Engineer: The target is a sulfurtransferase from a Piscirickettsiaceae bacterium, and the site is a patch of helices and adjoining loops.

Target sequence: MDISEIELDEYGFMKNHLQWSKAIGQALAKKDEIELTQAHWDIILFMQAYYDQYNHQPNARLFGQAIKKSLGAEKGSSIYLYKLFPDGPLKLANKYAGLPIPPSCI

The starting minibinder, 74 residues long: QSEKEEAREVLREIIERHMRAIREHKRRNGKLSKALEEILKEFKEMEKQSEPDIDTFDWEQFEKLINRLYRALQ

Computed backbone of the complex, before any changes:
């Protein structure tokens, strides 16, 4: 997937999340040298559902707590999330979900 | 136990990944800013803190440090 035509902000996040597709999310992760597994998608799609419902992002602490409530304690644990997203679970889940960079990540 | 030791190894690897990124930045640019030197020192300190008990690790401090690194490398 060639993402050269997708509008990205200065952090490499999509400007218009309505352009998003799973293929674009995969291409963004590949550029970061991350191969997305189903475990990654569970978290990415959770972040999309959260944003769709609340129209804002949680901070990192709330992110983990919300995942624990929705997907179980293991998937919301910090070690689980950082293993999937070493450069920051909240930051990368939003990036690969086509959402804006969360303010807490700046 | 065995699960705690595996968690320590995962955390150590993640910390080392970030420290490696800082050292690579130094290699490319010839030196580190004061901000990056402080961030590297803090990662080293957090690595030491993780050795006795993973359950006491400050994940909030860790995430803040990763975000500081992200900003400093922009």
């Amino acid at each position: 997937m060639d993402i050269s035509e997708i509008e990205l902000d200065e952090y490499g996040f999509m400007k218009n999340h309505l352009q998003w597709s799973k293929a674009i999310g995969q291409a963004l992760a590949k550029k970061d040298e991350i191969e997305l597994t189903q475990a990654h998608w569970d978290i990415i799609l959770f972040m999309q559902a959260y944003y769709d419902q609340y129209n804002h992002q949680p901070n990192a602490r709330l992110f983990g707590q919300a995942i624990k409530k929705s997907l179980g304690a293991e998937k919301g644990s910090s070690i689980y999330l950082y293993k999937l997203f070493p450069d920051g679970p909240l930051k990368l889940a939003n990036k690969y979900a086509g959402l804006p960079i969360p303010p807490s990540c700046i | 136990q065995s699960e705690k030791e595996e968690a320590r190894e995962v955390l150590r690897e993640i910390i080392e990944r970030h420290m490696r990124a800082i050292r690579e930045h130094k290699r490319r640019n010839g030196k580190l800013s004061k901000a990056l030197e402080e961030i590297l020192k803090e990662f080293k300190e957090m690595e030491k803190q993780s050795e006795p008990d993973i359950d006491t690790f400050d994940w909030e401090q860790f995430e803040k440090l990763i975000n500081r690194l992200y900003r400093a490398l922009q």

Analyst: Every structure and outcome here is computed, and none comes from a binding measurement. Binder helices 1 and 3 lie across target I79, Y82, P86 and D87, with helix 3 extending to target Y11 and C105.

Engineer: Each mutant builds on the best design so far, the parent sequence. What happens with V10Y, R17Y, H18K and N67V?

Analyst: V10 touches target I79 and K83, R17 and H18 hold target P86 and D87, and N67 hydrogen-bonds to the target's S104 backbone. The mutant underperforms badly in silico. No reliable pose emerges, perhaps partly because the salt bridge to D87 is removed.

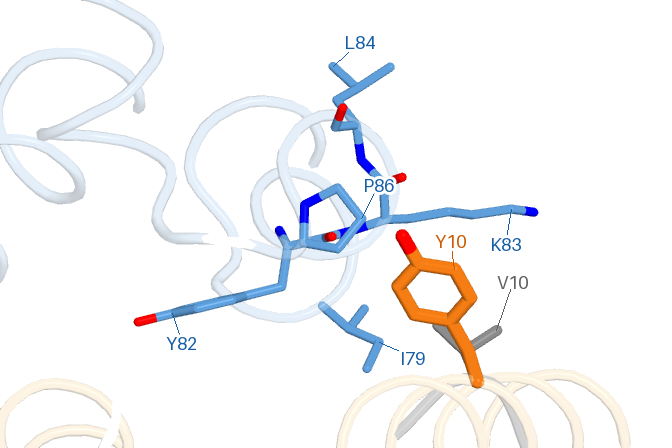
V10Y overlaid on the parent pose near target I79, Y82 and K83, with the old side chain gray, the new orange and target residues blue. Dashes in these pictures mark polar contacts in a single prediction; the description keeps to bonds found in a majority of the models.

Engineer: What about A7P, R17M, E63Q and R71E? The old residues meet target I79, D87, A60 and I106, respectively.

Analyst: This set underperforms by a wide margin. Q63 gains hydrogen bonds to target Y82 and D87, but M17 loses the salt bridge and E71 lets go of the target. Proline may also disturb helix 1.

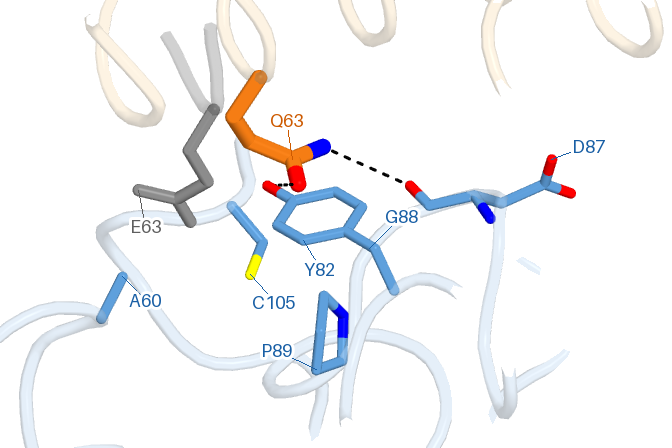
E63Q beside target A60, Y82 and D87.

Engineer: And W59F with Y70M? W59 rests on target S78, I79 and Y82, and Y70 on target Y11 and K91.

Analyst: The pair greatly underperforms. F59 keeps the same partners, while M70 loses a hydrogen bond to the target's Y11 backbone and only grazes D87 and K91. That end of helix 3 may be less well anchored here.

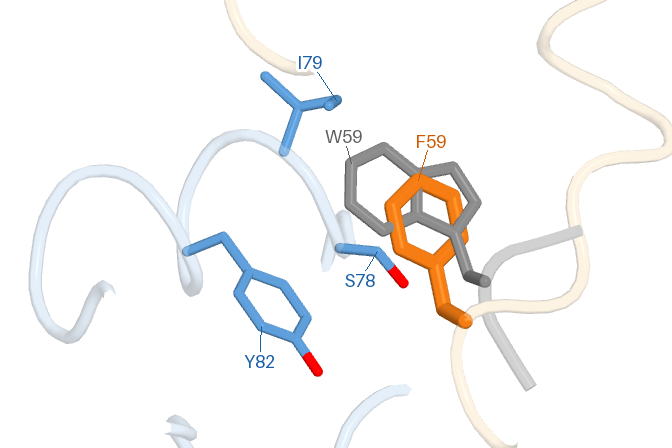
W59F against target S78, I79 and Y82.

Engineer: Suppose W59F comes with N67D, where asparagine meets target S104 and C105?

Analyst: The prediction falls far below the parent sequence. D67 forms a salt bridge with target K91 but drops the S104 backbone bond, possibly a poor trade.

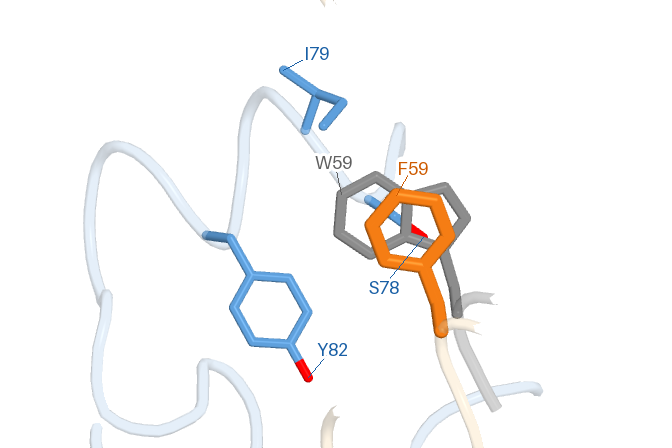
W59F with target S78, I79 and Y82 around it.

Engineer: How about W59F with I14A? Both old residues lean on target Y82.

Analyst: It underperforms severely, with no dependable pose. Shrinking two neighbours of one aromatic ring may leave it too little cover.

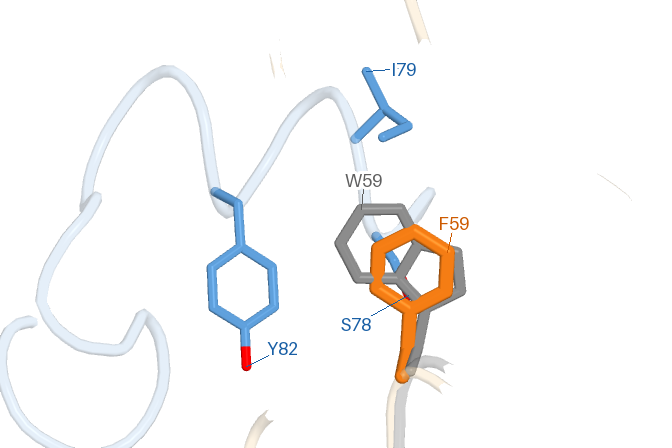
W59F near target S78, I79 and Y82.

Engineer: Take E13H, I14A, Y70M and L73A. I14 and Y70 contact target Y82 and Y11, while E13 and L73 have no steady partner.

Analyst: This mutant outperforms in silico and becomes the parent sequence. The binder shifts: H13 hydrogen-bonds to target E33, A14 meets target P86, and M70 settles against target Y11 and I101. The new seating may explain why I14A and Y70M are accommodated now, though no single replacement can take the credit.

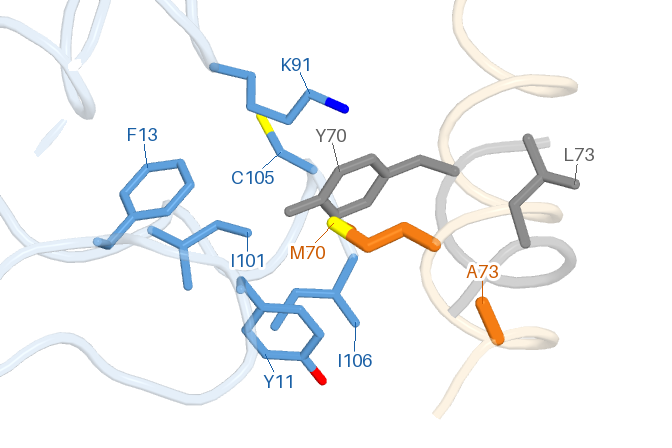
Y70M and L73A with target Y11, K91 and I101.

Engineer: What do F43L, P52E and F62L do? F62 brushes target P86, and the other two sit on helix 2, off the interface.

Analyst: Together they outperform, so all three are carried forward. None makes a lasting target contact, and binder E3 loses a salt bridge to target K83, so the contacts don't explain the gain.

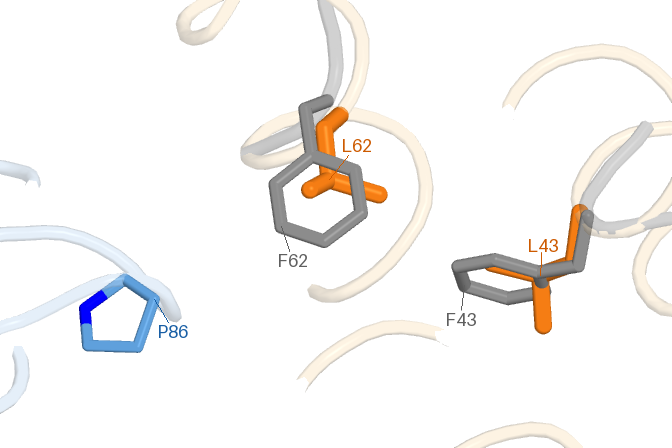
F62L and F43L, shown with target P86.

Engineer: Consider A7E, E63M and I66H. A7 touches target K83, E63 hydrogen-bonds to target Y82, and I66 lies against target D87.

Analyst: The mutant underperforms heavily and cannot be placed with confidence. Methionine cannot reproduce glutamate's hydrogen bond, which may contribute.

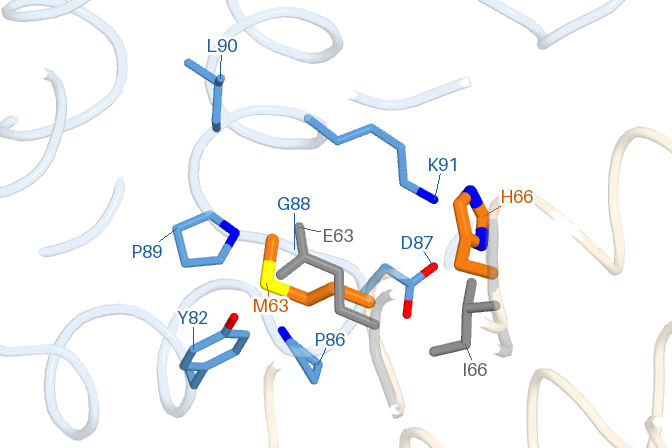
E63M and I66H overlaid on the parent pose near target Y82, D87 and G88.

Engineer: And E6N, A14W, W59Y and N67L? E6 pairs with target K83, A14 and W59 touch target P86, and N67 bonds to target K91 and C105.

Analyst: It fares far worse in silico, leaving the pose uncertain. Polar links are removed on both helices, and tryptophan may crowd position 14.

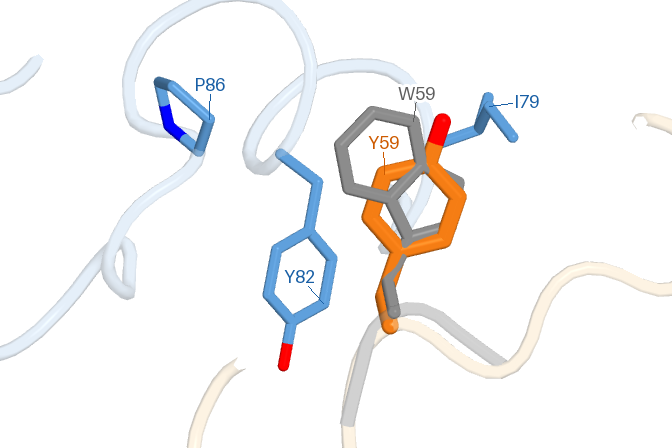
W59Y overlaid on the parent pose by target I79, Y82 and P86.

Engineer: What of A7L, A14G, R20F and M70R? In order, the old residues contact target K83, P86, E33, and Y11 with I101.

Analyst: They underperform sharply, and no clear pose forms. Plausibly glycine loosens the helix, the R20 salt bridge is missed, and arginine suits methionine's greasy patch poorly.

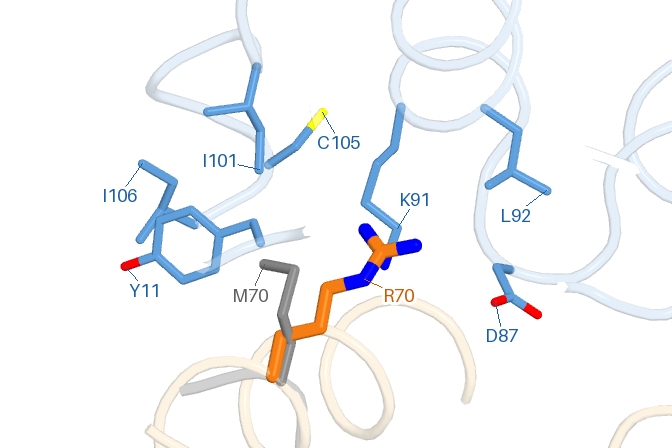
M70R overlaid on the parent pose among target Y11, K91 and I101.

Engineer: How does R28E with W59F compare? R28 has no steady partner, and W59 now rests on target Y82 and P86.

Analyst: It roughly matches the parent sequence and is not kept. F59 lies against target S78, I79 and Y82, while E28 stays free, suggesting that a smaller ring can suffice in this background.

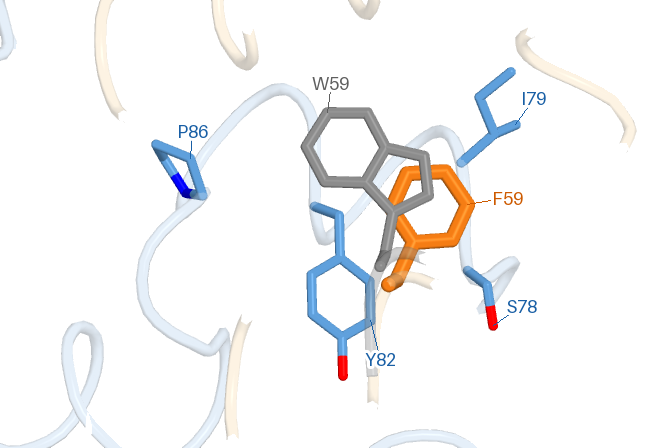
W59F with target S78, I79, Y82 and P86.

Engineer: What about A7Q and I66K, at the contacts with target K83 and D87?

Analyst: That pair underperforms by a long way, without a trustworthy pose. Lysine near aspartate looks attractive, but the position may depend on isoleucine's nonpolar shape, and A7Q could also be responsible.

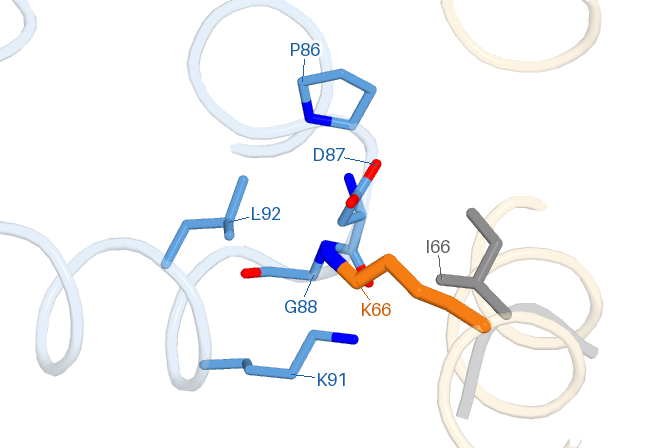
I66K overlaid on the parent pose near target D87 and K91.

Engineer: Then V10Y, R20V and I66V? V10 touches target K83 and P86, R20 pairs with target E33, and I66 meets target D87.

Analyst: The predicted drop is large, and the placement is unresolved. Both mutants containing V10Y behave this way, so tyrosine may be too bulky there, although neither isolates it.

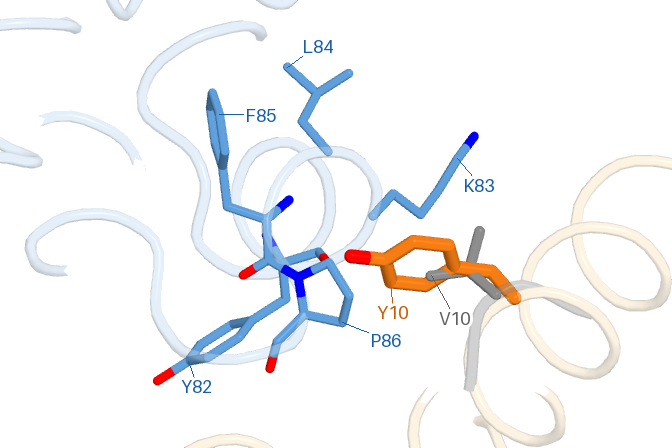
V10Y overlaid on the parent pose by target Y82, K83 and P86.

Engineer: And E60D, E63Y and M70R? Both glutamates contact target Y82, and M70 covers target Y11 and I101.

Analyst: This mutant strongly underperforms, with no settled pose. Tyrosine may not fit where E63 makes its hydrogen bond, and arginine would bring positive charge near target K91.

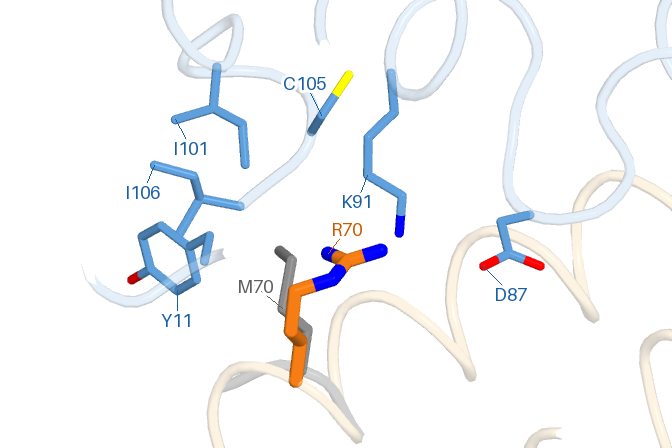
M70R overlaid on the parent pose beside target Y11, K91 and I101.

Engineer: What follows from H18Q and W59F? H18 hydrogen-bonds to target D87, and W59 sits on target Y82 and P86.

Analyst: The pair outperforms in silico, giving a new parent sequence. Q18 bonds to both D87 and the P86 backbone, F59 meets target S78, I79 and Y82, and binder A7 and V10 regain target I79. Since W59F with R28E changes little, glutamine's extra bond is a plausible contributor.

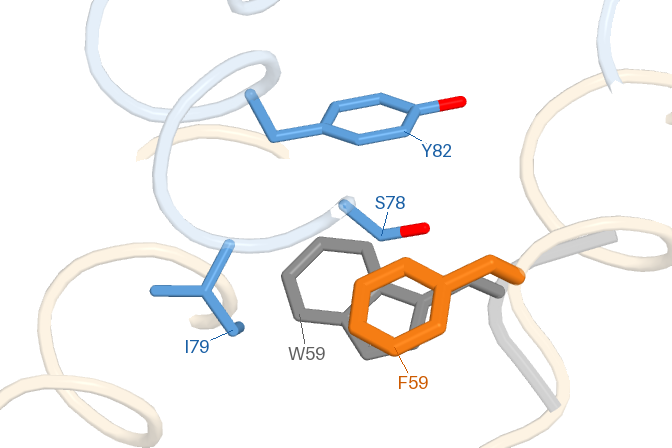
W59F by target S78, I79 and Y82, with the old binder overlaid on the new pose.

Engineer: How about N67L and M70W? N67 hydrogen-bonds to target K91, and M70 touches target Y11, K91 and I101.

Analyst: They underperform markedly. L67 touches K91 without the hydrogen bond, and W70 trades Y11 for target F13. Added hydrophobic bulk seems a poor substitute for those contacts.

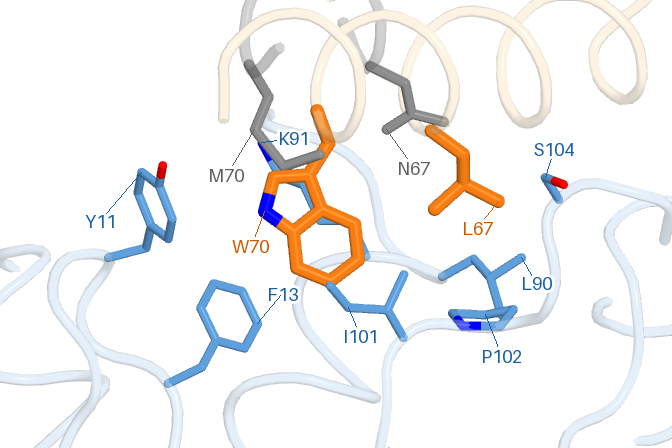
M70W and N67L among target Y11, F13, K91 and I101.

Engineer: And A7D with A14L, where the alanines touch target I79 and P86?

Analyst: This mutant underperforms, though less steeply. D7 still meets I79 and L14 adds target Y82, but binder V10 loses Y82 and binder R17 loses its bond to the target's D32 backbone. Leucine may displace its neighbours, and charge beside isoleucine is probably costly.

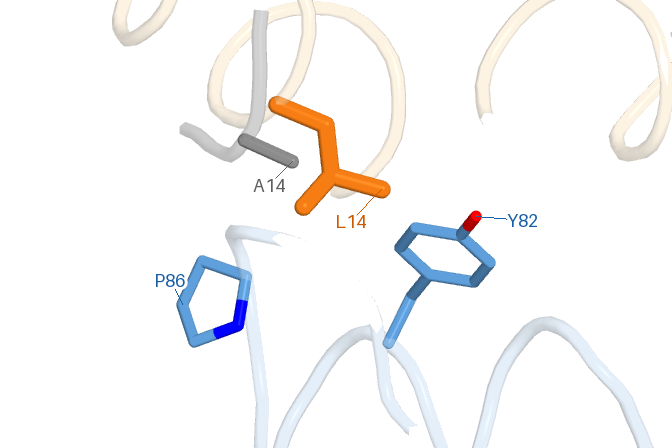
A14L against target Y82 and P86.

Engineer: What about H13V, R17H and Q18V? All three old residues contact target P86, and R17 and Q18 also bond to target D87.

Analyst: The mutant underperforms drastically and has no convincing pose. Valine's side chain cannot hydrogen-bond, and histidine lacks arginine's reach and dependable charge, so the hold on that loop is probably lost.

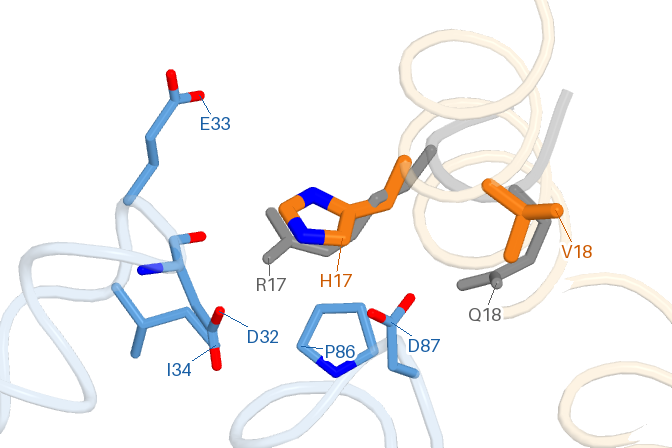
R17H and Q18V near target D32, P86 and D87.

Engineer: Which design comes out best overall?

Analyst: The one carrying E13H, I14A, H18Q, F43L, P52E, W59F, F62L, Y70M and L73A. It far outperforms the start in silico, with a confidently predicted interface.

Its sequence: QSEKEEAREVLRHAIERQMRAIREHKRRNGKLSKALEEILKELKEMEKQSEEDIDTFDFEQLEKLINRLMRAAQ

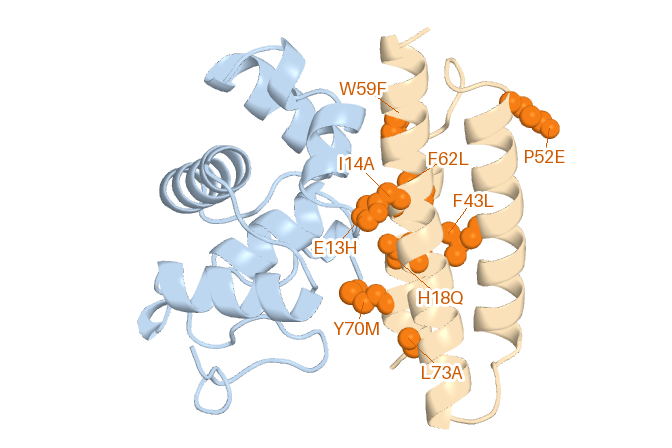
The whole final complex, with the target pale blue, the binder pale orange and side chains that differ from the start as orange spheres.

Engineer: So what does this target want from a binder?

Analyst: The predictions favor long polar side chains around the target's P86 and D87 loop, supplied by binder R17 and Q18, with small A14 and nonpolar I66 alongside. They favor modest hydrophobic residues over target I79 and Y82, namely binder A7, V10, F59 and L62, and flexible M70 against target Y11 and I101. Binder E63 and N67 hydrogen-bond to target Y82 and K91, while binder E6, R20 and E60 form salt bridges with target K83, E33 and R61.

The predictions disfavor bulk at binder positions 10 and 14, charge or proline at 7, lysine or histidine at 66, arginine or tryptophan at 70, and replacing R17, R20, E63 or N67. These lessons are inferred from grouped replacements, and the same replacement can fare differently depending on what accompanies it.